Biochemist: What are the two sequences?

The target, a peptidase C39-like domain-containing protein: MTGVNMRFEFYNENPAGRNVGDCTVRAISKALGQSWDATYWNLCIEGNLLKDMPSSNAVWGAYLRRQGFERDIVRDDMSVADFATENPHGTYILALSGHVVCVQDSIIYDTWDSGNEIVLYYWMKED

The starting design, a 68-residue minibinder: SEEEVEAFEKFLSAVKSGKSPMAAFELLVEFLEKNPDEEDKEEAVDAAQDYMSTGDYTALKEFLEKLR

Predicted starting complex, target first:
């Protein structure tokens, strides 16, 4: 199936329909089931507390930790598609080089099929 | 302190009256700047983020009662 990933679903809830480097807001909004706007303001609140940019790894990571997520590593050269296959249930936020993506119940939610991108680490919520 | 309580009361009043997220955020920042206790600041942020996520300001009210 060329150009179609059965585990990929286009997702962009930016209220203006823009794709403007808001991947952390996008991925977290999907993972938490909350609006783009609520996610944006929550990251701003966290950033103000930490005195750092809302999009920095330190800030969006701190926000996820406050929401009950824990960070973990993956093996070398694991793709997003591999991750989705090996983790078929649950909600994950994956950090890639220069990008962040939500994988939920084996579906990659992004503005493009990022399945071939390499995972650096991920966040998941423990029970 | 009385200044911290007053600042948080202004924030909660803005939340209850449906003020914009920007206006409410400015008041939350004023509270955070007046409060030297890191644990209180963490709790206030947690409650504020819960409100932004759910629209329910119960956690904010509970935090204010603890602060008083």
């Amino acid at each position: 199936m060329t150009g179609v990933n059965m585990r990929f679903e286009f997702y962009n809830e930016n209220p203006a329909g823009r794709n403007v480097g808001d991947c952390t807001v996008r991925a977290i909004s999907k993972a938490l089931g909350q609006s783009w706007d609520a996610t944006y303001w929550n990251l701003c609140i966290e950033g103000n507390l930490l005195k750092d940019m809302p999009s920095s790894n330190a800030v969006w990571g701190a926000y996820l930790r406050r929401q009950g997520f824990e960070r973990d590593i993956v093996r070398d050269d694991m793709s997003v598609a591999d991750f989705a296959t090996e983790n078929p249930h649950g909600t994950y936020i994956l950090a890639l080089s220069g990008h962040v993506v939500c994988v939920q119940d084996s579906i990659i939610y992004d503005t493009w099929d990022s399945g071939n991108e390499i995972v650096l680490y991920y966040w998941m919520k423990e029970d | 302190s009385e200044e911290e309580v007053e600042a948080f009361e202004k924030f909660l009043s803005a939340v209850k009256s449906g003020k914009s997220p920007m206006a409410a955020f400015e008041l939350l920042v004023e509270f955070l700047e007046k409060n030297p206790d890191e644990e209180d600041k963490e709790e206030a942020v947690d409650a504020a983020q819960d409100y932004m996520s759910t629209g329910d300001y119960t956690a904010l009210k509970e935090f204010l009662e603890k602060l008083r």

Structural biologist: The site is mostly helical. The target offers nonpolar surface at W41, C44, I45 and L49, alongside polar Q34, N42, E46, N48 and R66, and the binder meets it with helices 2 and 3. All structures and binding changes here are computed predictions, with nothing measured.

Biochemist: Each trial changes the baseline, the best binder so far. What does Q49L do?

Structural biologist: Q49, in helix 3, hydrogen-bonds to the target's N42, E46 and R66 and rests against I45 and Y63. Leucine underperforms badly in silico, with no reliable binding pose. It probably fails because it cannot make the amide's hydrogen bonds.

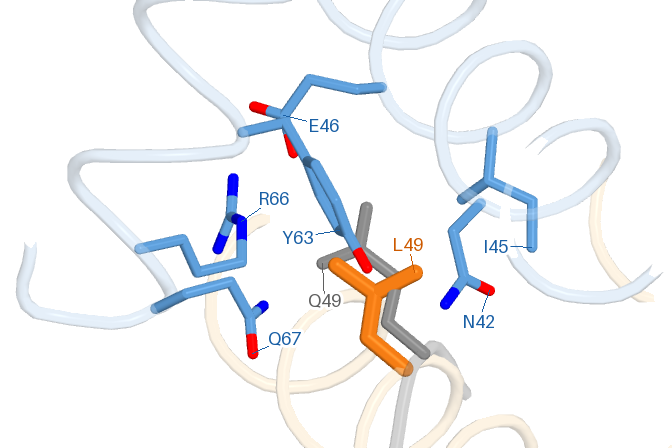
Q49L near target N42, E46 and R66, with the old side chain gray, the new one orange and target residues blue. The close-ups each come from a single predicted structure, whose polar contacts are dashed; the text counts only contacts that most of the models share.

Biochemist: What about L28A, Q49K and S53P together?

Structural biologist: Besides replacing Q49, these alter L28, which touches target I45 from helix 2, and S53, which hydrogen-bonds to target Q34 and N42. The design scores far below the baseline and has no dependable placement. Proline may distort helix 3, but any of the three could be responsible.

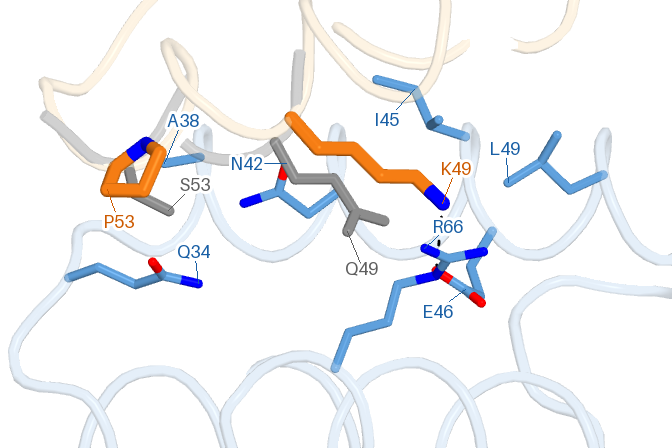
Q49K and S53P with target Q34, N42 and E46.

Biochemist: And E42D, D46Y and S53V?

Structural biologist: E42 forms a salt bridge with target R66, D46 leans on that arginine, and S53 supplies its two hydrogen bonds. Predicted binding is essentially unchanged. D42 keeps the bridge, Y46 lies against target R66, and V53 touches target Q34. Serine's bonds seem dispensable in this combination.

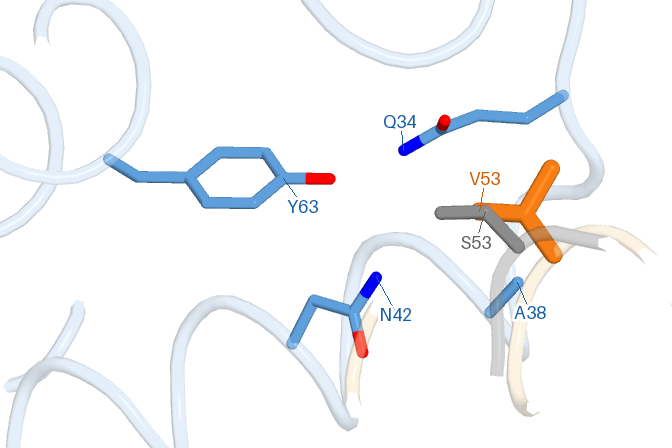
S53V beside target Q34 and N42.

Biochemist: How do E42I, V45A and D46R fare?

Structural biologist: All three original residues contact target R66, and V45 also reaches target I45 and L49. The modelled interaction gets weaker, and the pose is uncertain. Removing two acids and adding a positive charge near an arginine could hurt, as could shrinking the valine.

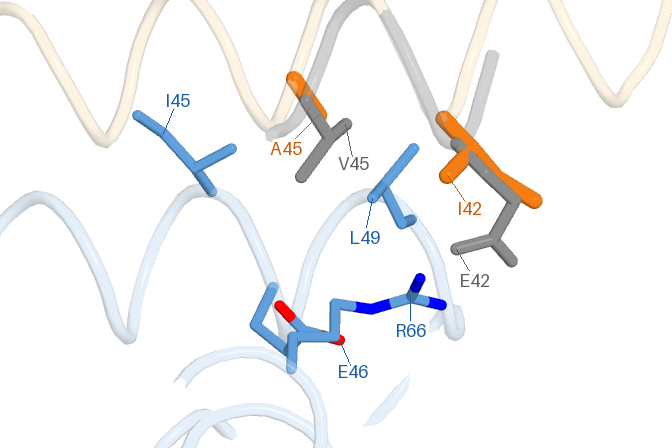
V45A and E42I near target I45, L49 and R66.

Biochemist: What does D46Y do alone?

Structural biologist: It replaces the aspartate lying against target R66, and is predicted to destabilize the complex. Tyrosine still touches the arginine, so perhaps the lost negative charge matters. If so, its companion changes compensate in the earlier triple.

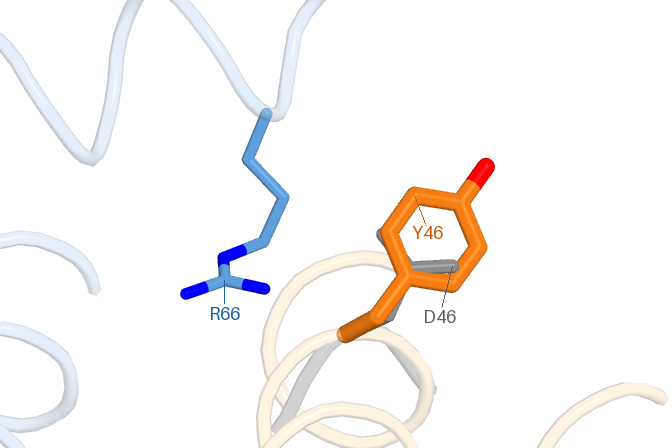
D46Y next to target R66.

Biochemist: Then E42Y, D46F and S53N?

Structural biologist: These replace both acids facing target R66 and the serine bonded to target Q34 and N42. The design scores far below the baseline, without a convincing pose. Losing both charges is a plausible cause, though asparagine may contribute.

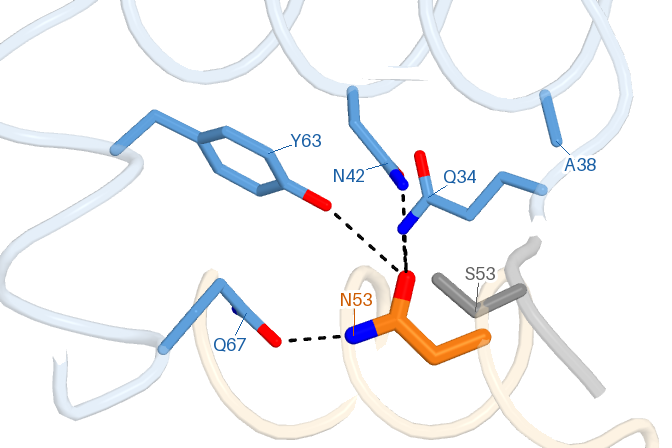
S53N with target Q34, N42 and Y63.

Biochemist: What happens with L28V?

Structural biologist: L28 sits against target I45. With valine, the modelled interaction holds about level. V28 only grazes that isoleucine, but binder M52 now reaches it and binder L32 meets target L49, so neighbors may take up the slack.

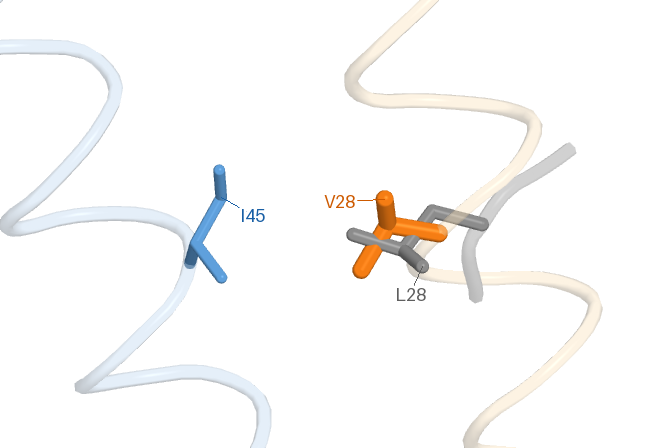
L28V beside target I45.

Biochemist: And M22Y, L28F and M52L?

Structural biologist: Both methionines touch target W41, while L28 touches target I45. The trio underperforms severely in silico, leaving no trustworthy pose. Two new rings may crowd this patch, or leucine may fit less well than flexible methionine.

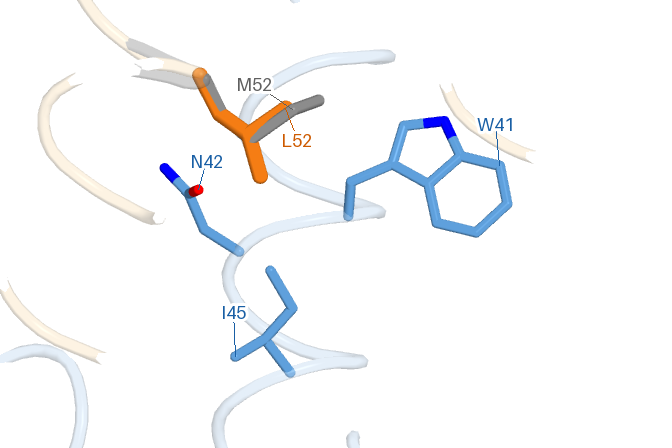
M52L near target W41, N42 and I45.

Biochemist: What comes of K41L, A48L and Q49K?

Structural biologist: K41 rests on target L49, A48 just brushes target I45, and Q49 holds its polar network. The modelled interaction gets much weaker, and no pose is convincing. Losing the glutamine is a suspect, but this trial cannot separate the changes.

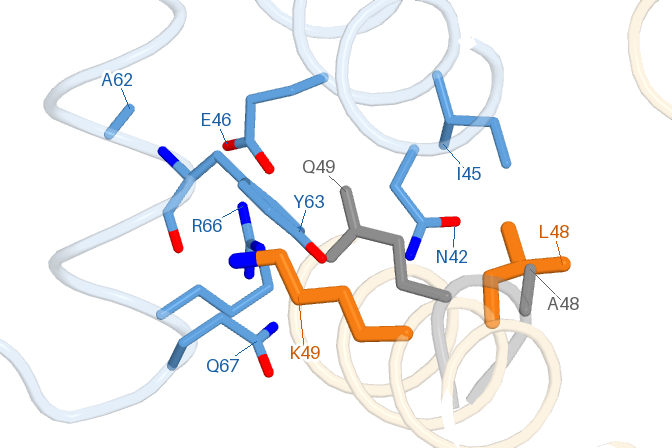
Q49K and A48L, laid onto the earlier design's pose, near target N42, I45 and E46.

Biochemist: How about L28M, K41V and D46E?

Structural biologist: The old residues touch target I45, L49 and R66, respectively. This version scores below the baseline. V41 keeps its contact, but M28 and E46 find no steady partner, and binder V45 loses target L49. Thinner packing may be the cause.

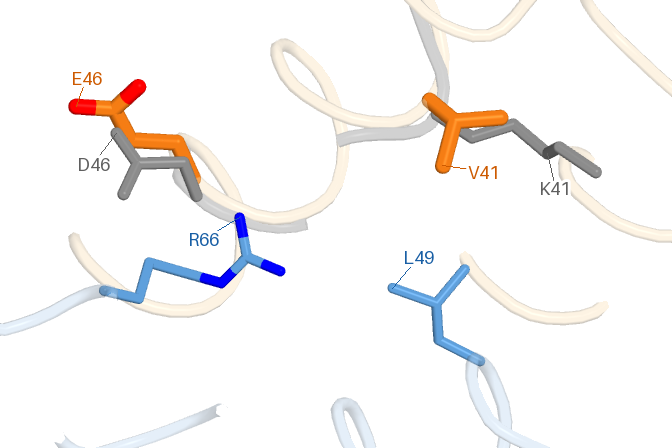
K41V and D46E with target L49 and R66.

Biochemist: And Q49K by itself?

Structural biologist: It swaps out the amide bonded to target N42, E46 and R66, and is predicted to destabilize the complex greatly. No reliable pose emerges. Like leucine, lysine has no side-chain hydrogen-bond acceptor, which may be the shared problem. This change could suffice to explain both triples containing it.

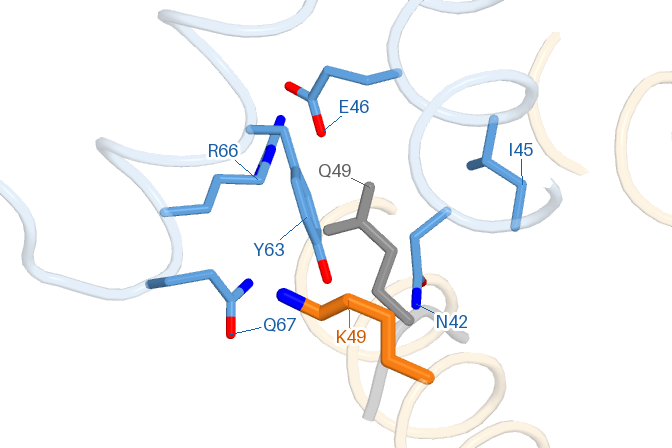
Q49K among target N42, E46 and R66.

Biochemist: What does V45M do?

Structural biologist: V45 nestles among target I45, L49 and R66. Methionine scores far below it, and the binder's placement becomes uncertain. Both are hydrophobic, so the longer chain probably lacks room.

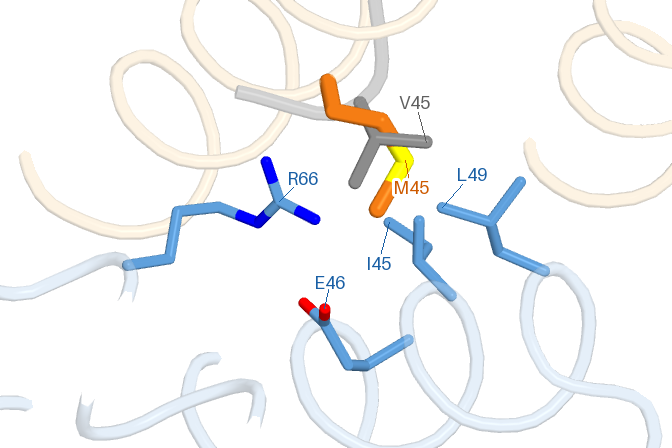
V45M against target I45, L49 and R66.

Biochemist: What about M22W, E42Q and M52H?

Structural biologist: These replace the two methionines on target W41 and the acid paired with target R66. The design underperforms in silico and lacks a dependable pose. Added bulk, a neutralized salt bridge and polarity in a greasy patch are all possible causes.

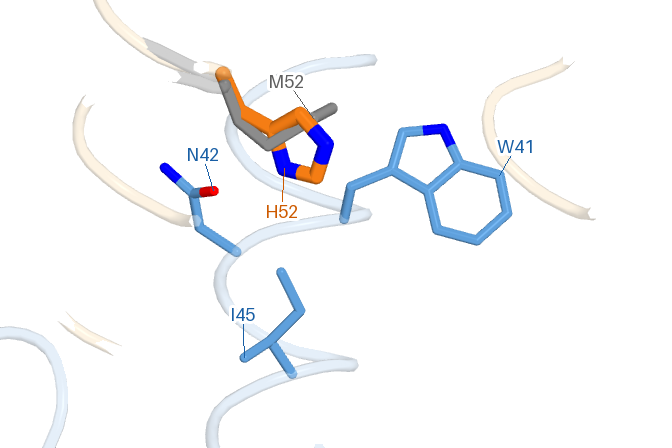
M52H beside target W41 and I45.

Biochemist: And L28N, D46H and S53T?

Structural biologist: The originals contact target I45, R66, and Q34 with N42, respectively. The modelled interaction gets weaker. N28 and H46 only skim their partners, T53 keeps just the bond to target N42, and binder Q49 loses two hydrogen bonds. These small losses may add up.

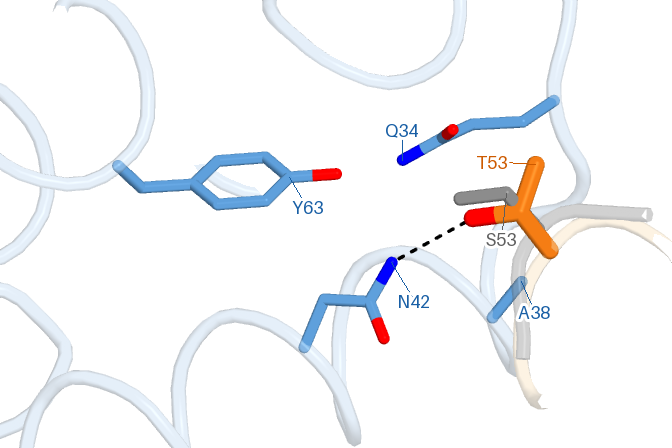
S53T near target Q34 and N42.

Biochemist: What happens with P21R?

Structural biologist: P21, in helix 2, lies against target W41. Arginine outperforms it in silico, making this the new baseline. R21 touches both W41 and A38 on the target, while binder M52 shifts from target W41 to I45. The long side chain probably helps by covering more surface, as no salt bridge appears.

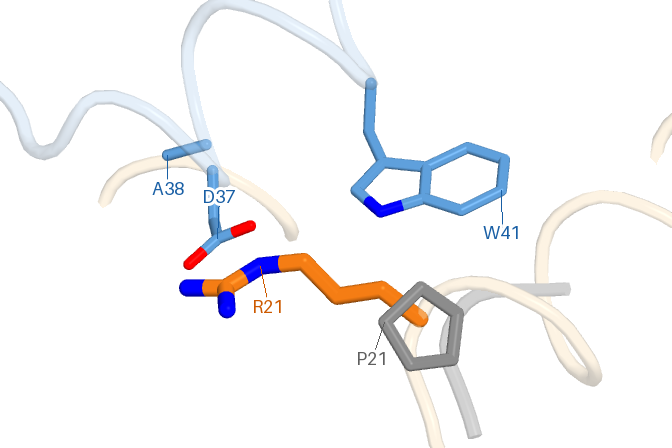
P21R with target D37, A38 and W41.

Biochemist: On that baseline, what do S17A, M22A and E33D do?

Structural biologist: M22 touches target W41, whereas S17 in helix 1 and E33 in helix 2 have no steady partners. The set is predicted to stabilize the complex and is carried forward. A17 makes no lasting contact, A22 still touches target W41, D33 brushes target K51, and binder M52 regains W41. Alanine may let the tryptophan settle better, though no change is isolated.

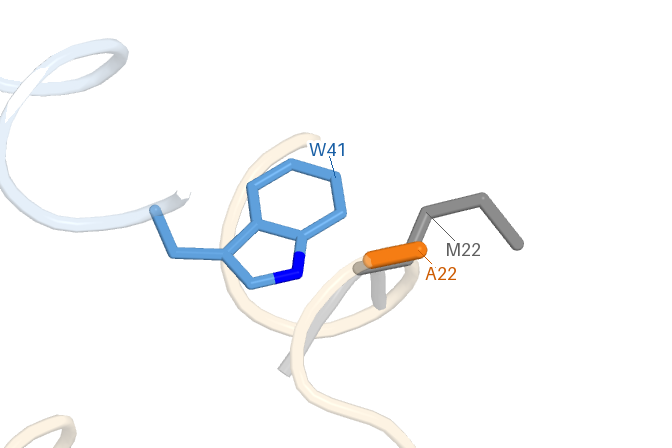
M22A beside target W41.

Biochemist: And adding E4A, P36E and D50K?

Structural biologist: These sit in helix 1, a loop and helix 3, and none steadily contacts the target. The design scores above the baseline and replaces it. The new residues make no steady contacts either, while binder K41 and D46 lose theirs with target L49 and R66. The contacts do not explain the gain.

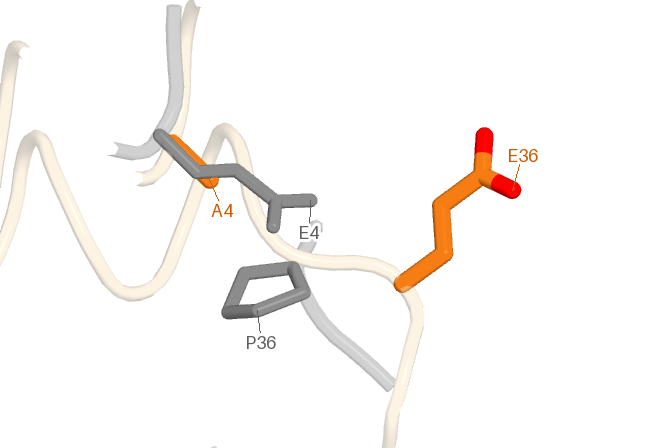
E4A and P36E, with no target residue close enough to be drawn.

Biochemist: Which design is best overall?

Structural biologist: That last one, carrying E4A, S17A, P21R, M22A, E33D, P36E and D50K. It far outperforms the start in silico, with a confidently predicted interface in which binder D33 forms a salt bridge with target K51 and binder V29 touches target N48.

Its sequence is: SEEAVEAFEKFLSAVKAGKSRAAAFELLVEFLDKNEDEEDKEEAVDAAQKYMSTGDYTALKEFLEKLR

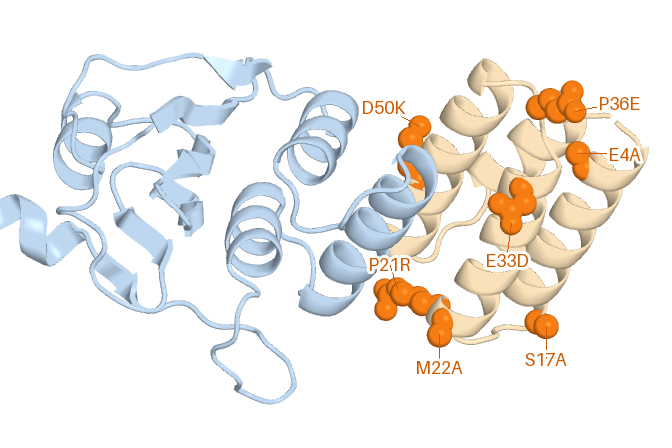
The whole final complex, with the target pale blue, the binder pale orange and side chains that differ from the start as orange spheres.

Biochemist: So what does this target want from a binder?

Structural biologist: The predictions favor glutamine at binder position 49, bonding to target N42 and E46, and compact valine at 45, against target I45, L49 and R66. They favor arginine at 21 across target A38 and W41, with alanine sufficient at 22.

F25, L28 and M52 complete the binder's nonpolar cover of target W41 and I45, although F25 is never varied and valine also serves at 28. Around the edge, the favored design has acids at 42 and 33 for target R66 and K51, and serine at 53 for target Q34 and N42.

The predictions argue against leucine or lysine at 49, methionine at 45, and tyrosine alone at 46. Less certainly, since these changes come only in groups, they disfavor large rings at 22 or 28 and removing the charge at 42.